# Designing a minibinder against a BTB domain-containing protein

The target is a BTB domain-containing protein from Bilateria.

Target sequence: MADLADDAVLFQASDFPSQGYSLMQDIRRQGKLCDVTLKVGDHKFTAHRIVLAATIPYFHAMFTHDMVECKQDEISIQGIEPSALEAMVNYAYCGQVQMDVTNVQSLLVAASFLQLHPVKEACCSFLEDR

Starting binder sequence: MSAEERIRELIEAAKKGSISHEEFREAIYEIFRDAEENGDSVADIFIEIVQALIKNGLQDYVDLVVNVYIEYLKQ

Predicted structure:
Amino acid sequence: MADLADDAVLFQASDFPSQGYSLMQDIRRQGKLCDVTLKVGDHKFTAHRIVLAATIPYFHAMFTHDMVECKQDEISIQGIEPSALEAMVNYAYCGQVQMDVTNVQSLLVAASFLQLHPVKEACCSFLEDR
Amino acid sequence: MSAEERIRELIEAAKKGSISHEEFREAIYEIFRDAEENGDSVADIFIEIVQALIKNGLQDYVDLVVNVYIEYLKQ
């Protein structure tokens, strides 16, 4: 006897993961649902812990291994430029970073600090072509 | 010895495996200090070192140089 499961179909939405990250970026830009603040000098950037942990190895380790920082609403970061940290937060949500001769040094420092190997390799490729 | 010559020697030692990571860190720090004392841009020297590492197949050393650079800037 034929099983009713034989009549089932699987629907798959196109670009579902990338659309989800784009909507989460819109929510972040509205200041909604954010649960962490990153501080560099006098600059502060709000974000979602789950997005940072999913996309940035430094934050993955911090937020998922019961480090002291995982319990703090505000996390101070030293040694990287505010504009580079902002670029890395944007990267966590959209997978894109614009680099040029004026920022590649600061991006390389930030990407190395955050263990963002894809961005680090892109910085190295940019520098190799020069 | 010029910064360029020191960088080249450091690269060759790393390629041969004849220098430890600690010795490499110390050499990089000294290159930055000497550059600053000579009125040269430490940022430019940092980029020169990174480019030399890439061109010589030593990208694994880039993180180490970045860490020294951050440490140097904090002093």
């Amino acid at each position: 006897m034929a099983d009713l499961a034989d009549d089932a179909v699987l629907f798959q939405a196109s670009d579902f993961p990338s659309q989800g990250y784009s909507l989460m970026q819109d929510i972040r830009r509205q200041g909604k649902l954010c649960d962490v603040t990153l501080k560099v000098g006098d600059h502060k950037f709000t974000a979602h812990r789950i997005v940072l942990a999913a996309t940035i190895p430094y934050f993955h380790a911090m937020f998922t291994h019961d480090m002291v920082e995982c319990k703090q609403d505000e996390i101070s970061i030293q040694g990287i430029e505010p504009s580079a940290l902002e670029a890395m937060v944007n990267y966590a949500y959209c997978g894109q970073v614009q680099m040029d001769v004026t920022n590649v040094q600061s991006l390389l420092v930030a990407a190395s600090f955050l263990q963002l190997h894809p961005v680090k390799e892109a910085c190295c490729s940019f520098l190799e072509d020069r | 010895m010029s910064a360029e010559e020191r960088i080249r020697e450091l690269i060759e030692a790393a390629k041969k495996g004849s220098i430890s990571h600690e010795e490499f860190r110390e050499a990089i720090y000294e290159i930055f200090r000497d550059a600053e004392e000579n009125g040269d841009s430490v940022a430019d020297i940092f980029i020169e070192i990174v480019q030399a590492l890439i061109k010589n197949g030593l990208q694994d050393y880039v993180d180490l140089v970045v860490n020294v650079y951050i440490e140097y800037l904090k002093q």

Every structure and outcome here is a computed view of the interface, not a laboratory measurement.

## Design 1: I54R

In what direction, if any, would I54R, in the binder's third helix, move predicted binding?

Result: No direction; it stays about where it was. Ile54 rests against the target's Cys124 and Glu128. Arginine keeps both contacts and adds salt bridges to target Glu121 and Glu128 and a hydrogen bond to Ser125. However, binder Val62 loses target Leu108, and binder Asp63 loses its hydrogen bond to target Ser112. The gains and losses may cancel. The starting sequence remains the current lead.

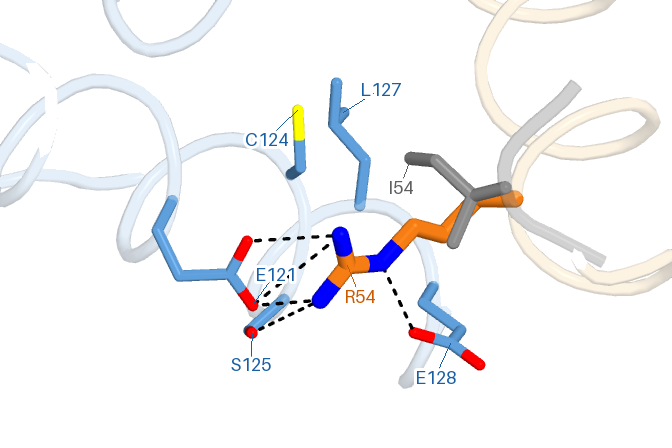
I54R, with the old side chain in gray, the new one in orange, and target Glu121, Cys124, Ser125, Leu127 and Glu128 in blue. Only one of the repeated predictions is pictured each time, with dashes for its possible hydrogen bonds; the text counts only contacts that most of the models share.

## Design 2: K74L

Is the predicted effect of K74L, in the binder's fourth helix, positive, negative, or null?

Result: Positive, with a large gain in predicted affinity. Lys74 lies against Gln78 in a target loop, while leucine contacts both Gln78 and Gly79. Binder Val62 also picks up target Cys124. A branched, uncharged side chain probably settles against this loop more readily than a flexible, charged one. This design becomes the current lead.

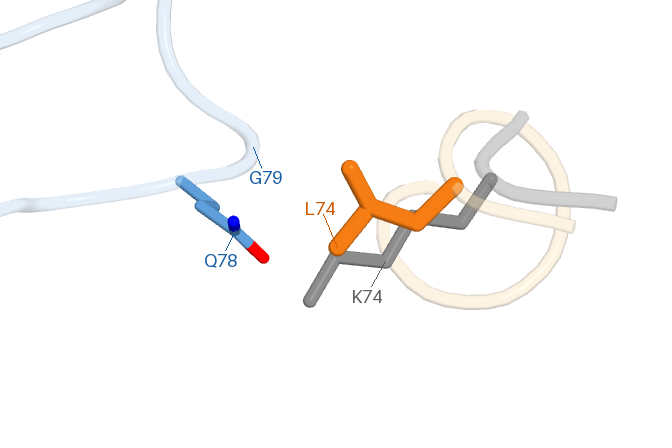
K74L beside target Gln78 and Gly79.

## Design 3: L74S

Assume L74S is introduced at the same binder position. Is binding predicted to drop?

Result: Yes, it is predicted to drop. Leucine's contacts with target Gln78 and Gly79 disappear, and serine finds no lasting partner, probably because it is too short to reach the loop. The current lead keeps Leu74.

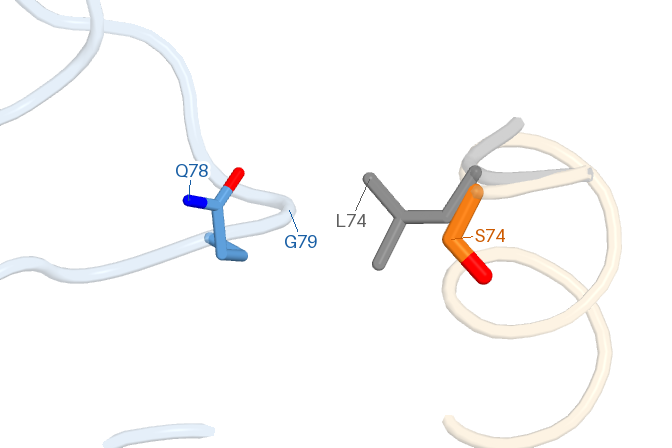
L74S with target Gln78 and Gly79.

## Design 4: F46Y

Which way, if at all, would F46Y, in the binder's third helix, move predicted binding?

Result: Sharply downward. Phe46 sits against Gln105, Leu108 and Val109 on a target helix. With tyrosine, the binder cannot be placed on the target with confidence, so there are no reliable new contacts to compare. One possibility is that the added hydroxyl has no room or no partner on this largely nonpolar patch. Phe46 stays.

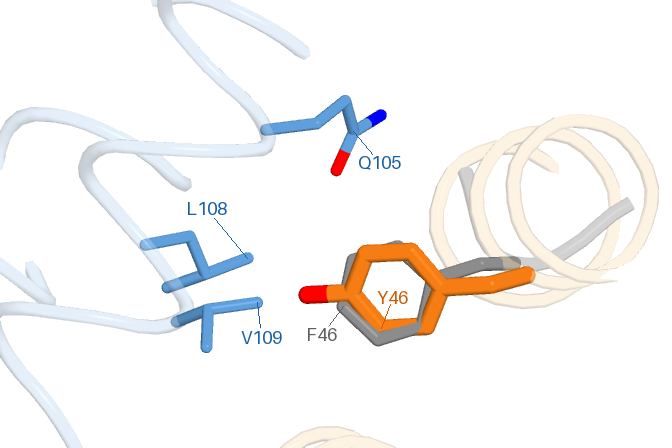
F46Y with target Gln105, Leu108 and Val109.

## Design 5: L74N

Is the effect of L74N, near the binder's C-terminus, on predicted affinity positive, negative, or null?

Result: Negative. Asparagine only grazes target Gln78 and Gly79, where leucine makes firm contact, and binder Val62 loses target Cys124. Asparagine is close to leucine in size, which suggests that nonpolar character matters here as well as reach. Leu74 is retained.

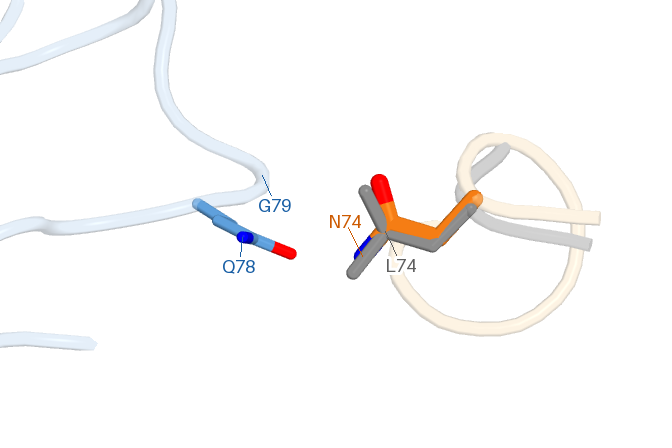
L74N beside target Gln78 and Gly79.

## Design 6: Q51R

Suppose Q51R is made in the binder's third helix. Is binding predicted to drop?

Result: No, it is predicted to rise. Glutamine and arginine both hydrogen-bond to the backbone of target Leu127, so the contacts do not explain the gain. Arginine's length and multiple donor groups might make that bond easier to form. Arg51 joins the current lead.

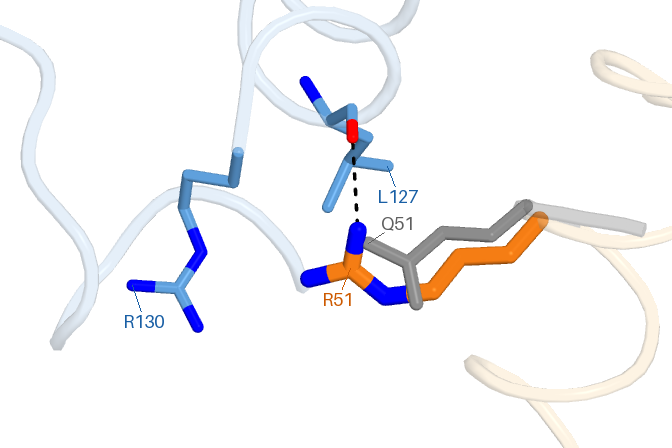
Q51R with target Leu127 and Arg130.

## Design 7: R51S

In what direction, if any, would R51S at that binder position move predicted binding?

Result: Downward, by a wide margin. Arginine's hydrogen bond to the backbone of target Leu127 gives way to a faint touch on that residue. Serine can donate a hydrogen bond too, but it seems too short to span this gap. Arg51 stays.

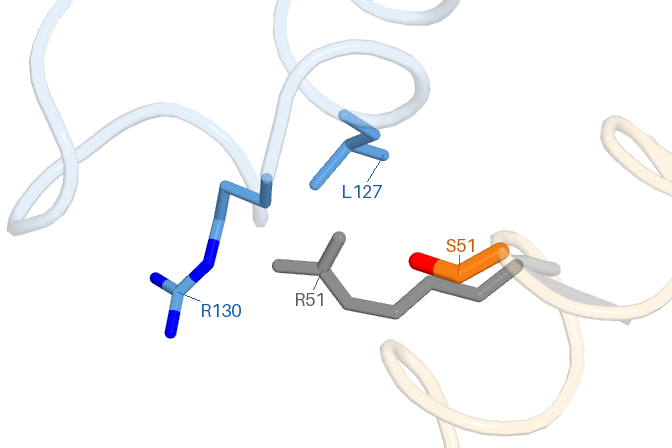
R51S alongside target Leu127 and Arg130.

## Design 8: A43S

Is the effect of A43S, early in the binder's third helix, on modelled affinity positive, negative, or null?

Result: Positive. Ala43 hardly meets target Gln105, whereas Ser43 hydrogen-bonds to it through the binder's backbone. Because the new hydroxyl does not make that bond, the benefit may be indirect: a small polar residue could suit the local shape of the helix. Ser43 is carried forward.

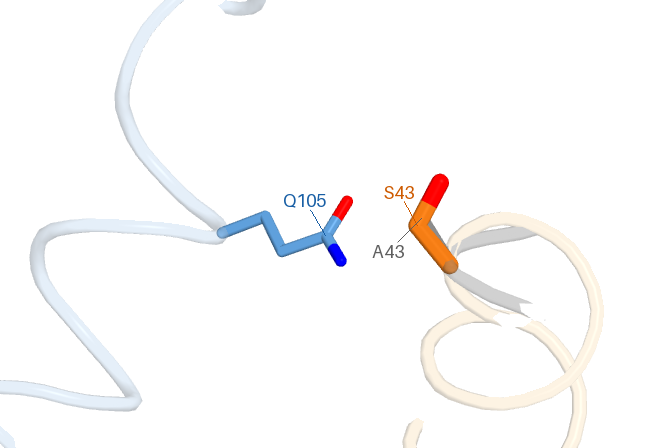
A43S next to target Gln105.

## Design 9: L73K

Assume L73K is introduced in the binder's fourth helix. Is binding predicted to drop?

Result: No, it is predicted to stay about level. Leu73 has no consistent contact with the target, and lysine only brushes target Gly79 and Glu81, forming no salt bridge despite the opposite charge nearby. Binder Phe46 picks up target Leu108 without evident benefit. Position 73 appears peripheral, and the current lead is unchanged.

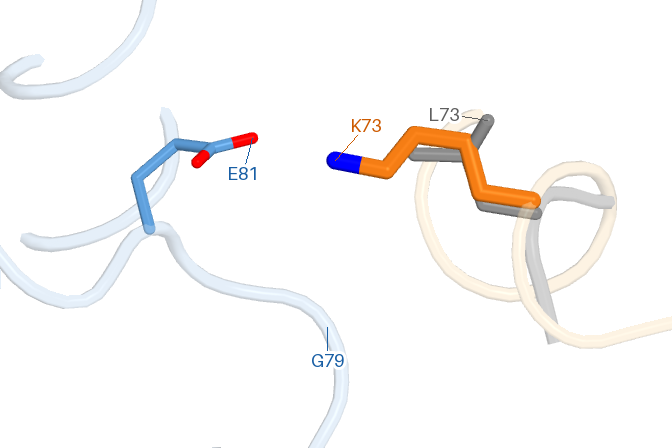
L73K with target Gly79 and Glu81.

## Design 10: R51Y

Which way, if at all, would R51Y, in the binder's third helix, shift predicted binding?

Result: Steeply downward. Tyrosine skims target Leu127 and Arg130 and does not reproduce arginine's hydrogen bond to the Leu127 backbone. Bulk alone seems insufficient, perhaps because a rigid ring cannot aim its donor as a flexible chain can. The current lead keeps Arg51.

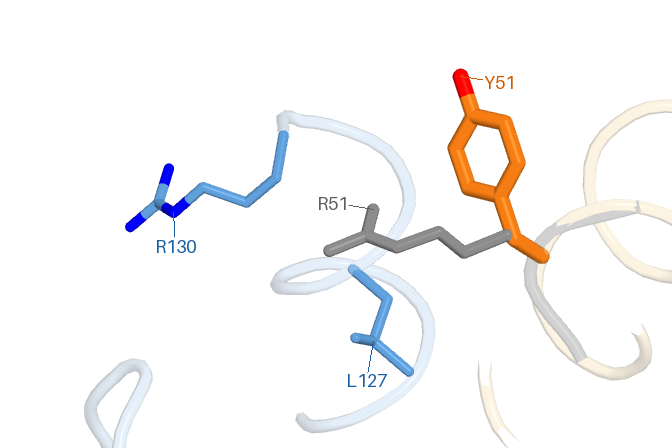
R51Y beside target Leu127 and Arg130.

## Design 11: D63E

Is the effect of D63E, in the binder's fourth helix, on predicted affinity positive, negative, or null?

Result: Strongly negative. Asp63 hydrogen-bonds to target Ser112 and lies against target Lys120, forming a salt bridge with it. Glutamate preserves only the salt bridge, and a new contact between binder Val66 and target Leu108 does not make up the difference. The charge is identical, so the extra methylene probably moves the carboxylate out of the spot where it serves both partners. Asp63 stays.

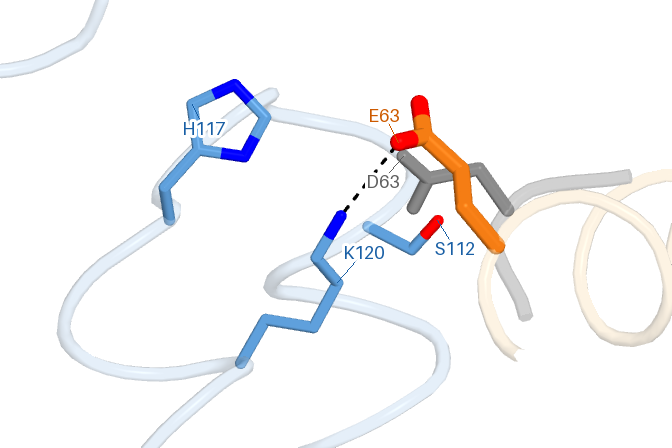
D63E with target Ser112, His117 and Lys120.

## Design 12: F46S

Suppose the binder's third helix receives F46S. Is binding predicted to drop?

Result: Yes, it is predicted to drop a long way. In the current lead, Phe46 presses against target Gln105 and Val109. With serine, no reliable bound arrangement emerges. Replacing a broad ring with a small polar group likely removes nonpolar surface that anchors the binder. The mutation is set aside.

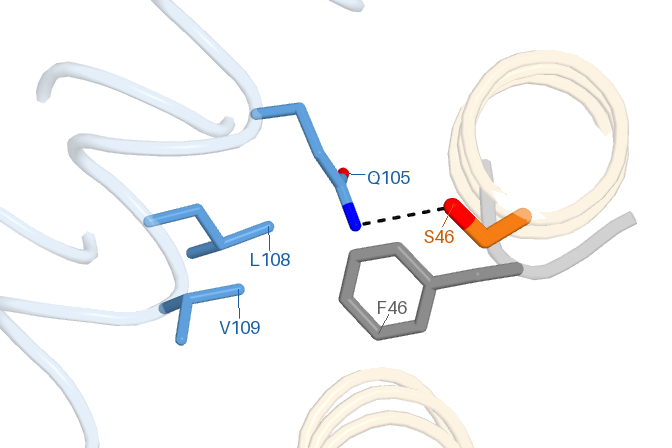
F46S alongside target Gln105, Leu108 and Val109.

## Design 13: I47M

In what direction, if any, would I47M, in the binder's third helix, move predicted binding?

Result: Upward. In the current lead, Ile47 contacts target Gln105; methionine contacts both Gln105 and Leu127, recovering a contact seen in the starting design. Its longer, unbranched chain may bridge the two more comfortably. Binder Ser43 also now bonds to target Gln105 through its side chain instead of its backbone. Met47 enters the current lead.

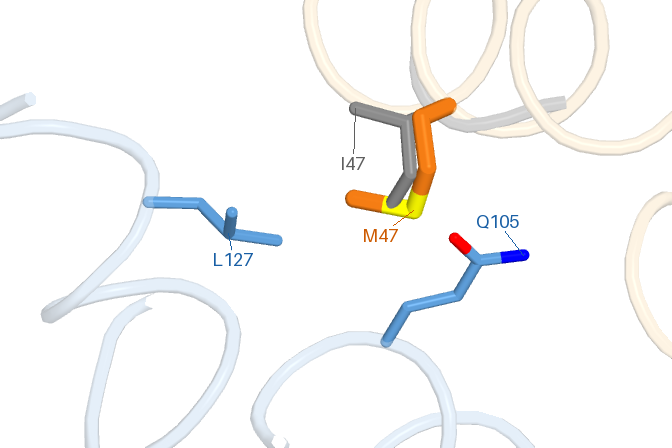
I47M with target Gln105 and Leu127.

## Design 14: R51A

Is the effect of the binder mutation R51A on computed affinity positive, negative, or null?

Result: Negative. In the current lead, Arg51 hydrogen-bonds to the target backbone at Leu127 and Arg130. Alanine has no side-chain donor and makes no sustained contact, which supports the idea that this position needs both reach and hydrogen bonding. Arg51 is retained.

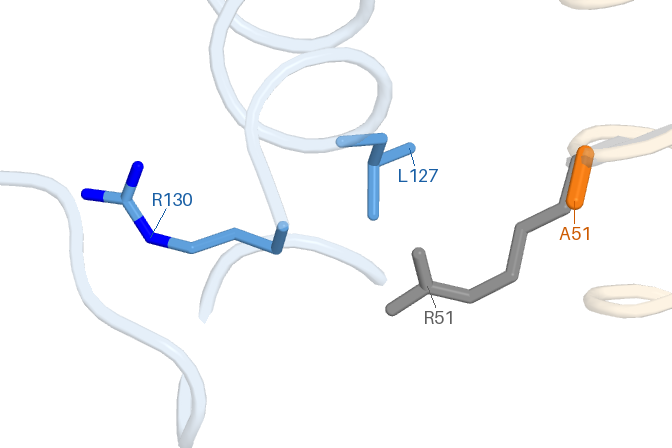
R51A next to target Leu127 and Arg130.

## Design 15: S43D

Assume S43D is introduced in the binder's third helix. Is binding predicted to drop?

Result: No, it is predicted to hold roughly steady. Serine's hydrogen bond to target Gln105 is lost, and aspartate makes only glancing contact there. That bond therefore seems dispensable. Both residues commonly suit the start of a helix, which may matter more. The current lead keeps Ser43.

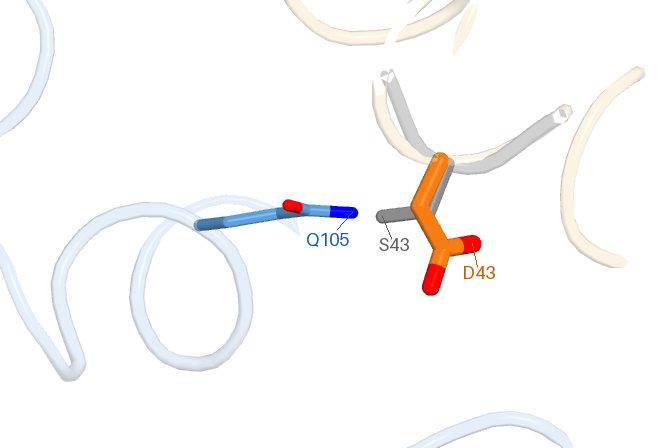
S43D beside target Gln105.

## Design 16: F46M

Which way, if at all, would the binder mutation F46M move predicted binding?

Result: Downward. Methionine keeps phenylalanine's contact with target Gln105 but loses Val109, and binder Ser43 loses its hydrogen bond to Gln105. Being hydrophobic is apparently not enough, as a slender chain may cover this patch less well than a flat ring. Phe46 stays.

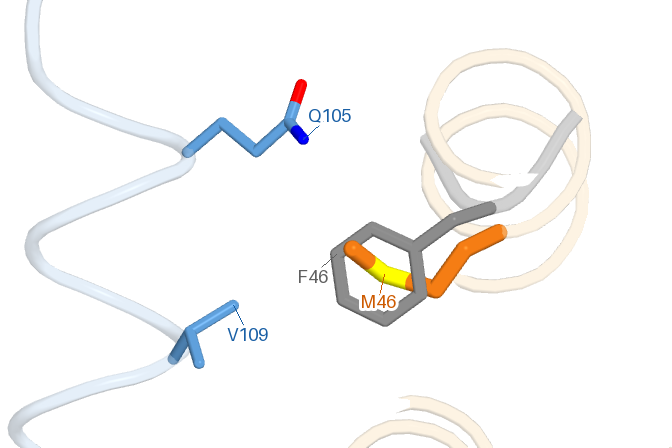
F46M with target Gln105 and Val109.

## Design 17: I70L

Is the effect of I70L, in the binder's fourth helix, on predicted affinity positive, negative, or null?

Result: Essentially null. Isoleucine and leucine both nestle against target Gly79, Val109 and Phe113. This nonpolar site seems to accept either branching pattern at the same size. Ile70 remains in the current lead.

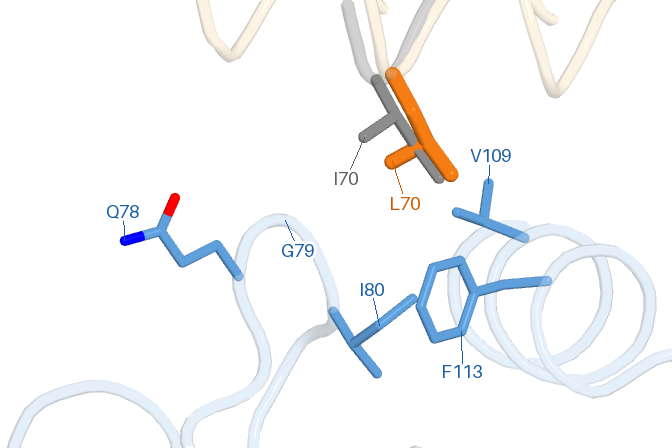
I70L with target Gln78, Gly79, Ile80, Val109 and Phe113.

## Design 18: F46Q

Suppose F46Q is made in the binder's third helix. Is binding predicted to drop?

Result: Yes, it is predicted to drop. Glutamine trades the ring's packing against target Gln105 and Val109 for a hydrogen bond to Gln105, and binder Ser43 gains a bond from its backbone to the same residue. These polar links apparently cannot replace the lost nonpolar contact. Phe46 is kept.

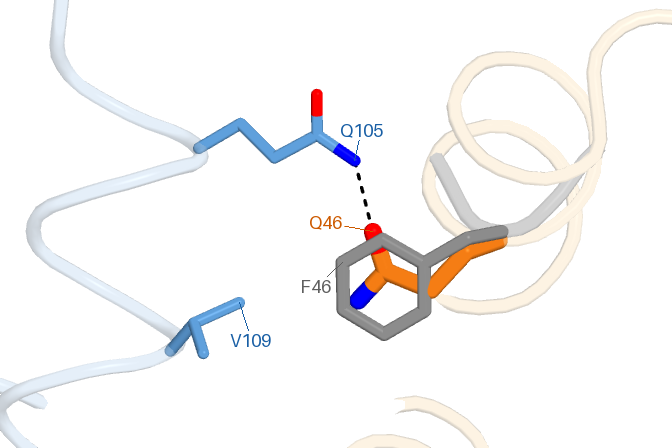
F46Q beside target Gln105 and Val109.

## The final lead and what the target wants

The best design overall is Design 13, which carries A43S/I47M/Q51R/K74L. It is predicted to bind far better than the starting sequence, and its interface is modelled with confidence.

Final binder sequence: MSAEERIRELIEAAKKGSISHEEFREAIYEIFRDAEENGDSVSDIFMEIVRALIKNGLQDYVDLVVNVYIEYLLQ

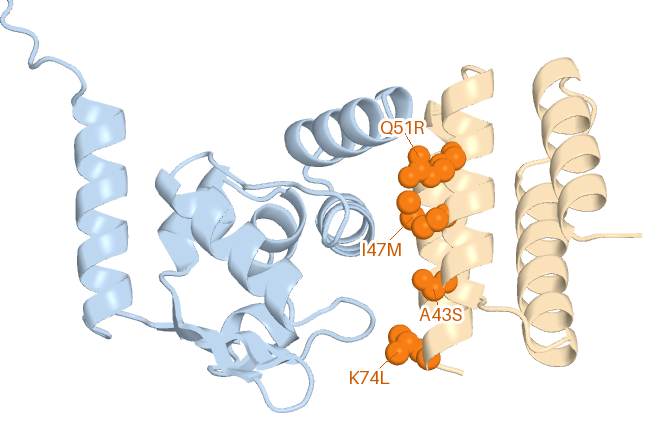
The whole final complex, with the target in pale blue, the binder in pale orange and the side chains that differ from the start as orange spheres.

The predictions favor a nonpolar core presented by the binder's third and fourth helices. Position 46 does best with phenylalanine, which lies on target Gln105 and Val109; methionine and glutamine fall short, and tyrosine and serine do much worse. Position 70 accepts isoleucine or leucine against target Gly79, Val109 and Phe113. Binder Val50 and Val62 cover target Leu108, and binder Val66 and Tyr69 cover target Val109, although no mutation tests them.

Around that core, the predictions favor methionine at binder position 47, spanning target Gln105 and Leu127, and leucine over lysine, serine or asparagine at position 74, beside the target's Gln78 loop. Position 43 prefers serine to alanine, with aspartate doing about as well as serine.

Two polar binder positions appear to need precise reach. Position 51 favors a long, flexible donor, with arginine the best of those tried, for the target backbone at Leu127 and Arg130. Position 63 favors aspartate, which engages target Ser112 and Lys120 together.

For predicted binding, the changes to avoid are replacing binder Phe46, putting a short or aromatic side chain at 51, lengthening Asp63 to glutamate and making 74 polar. Adding a positive charge at 54 or 73 brings no clear predicted gain, even when, as at 54, it creates new salt bridges.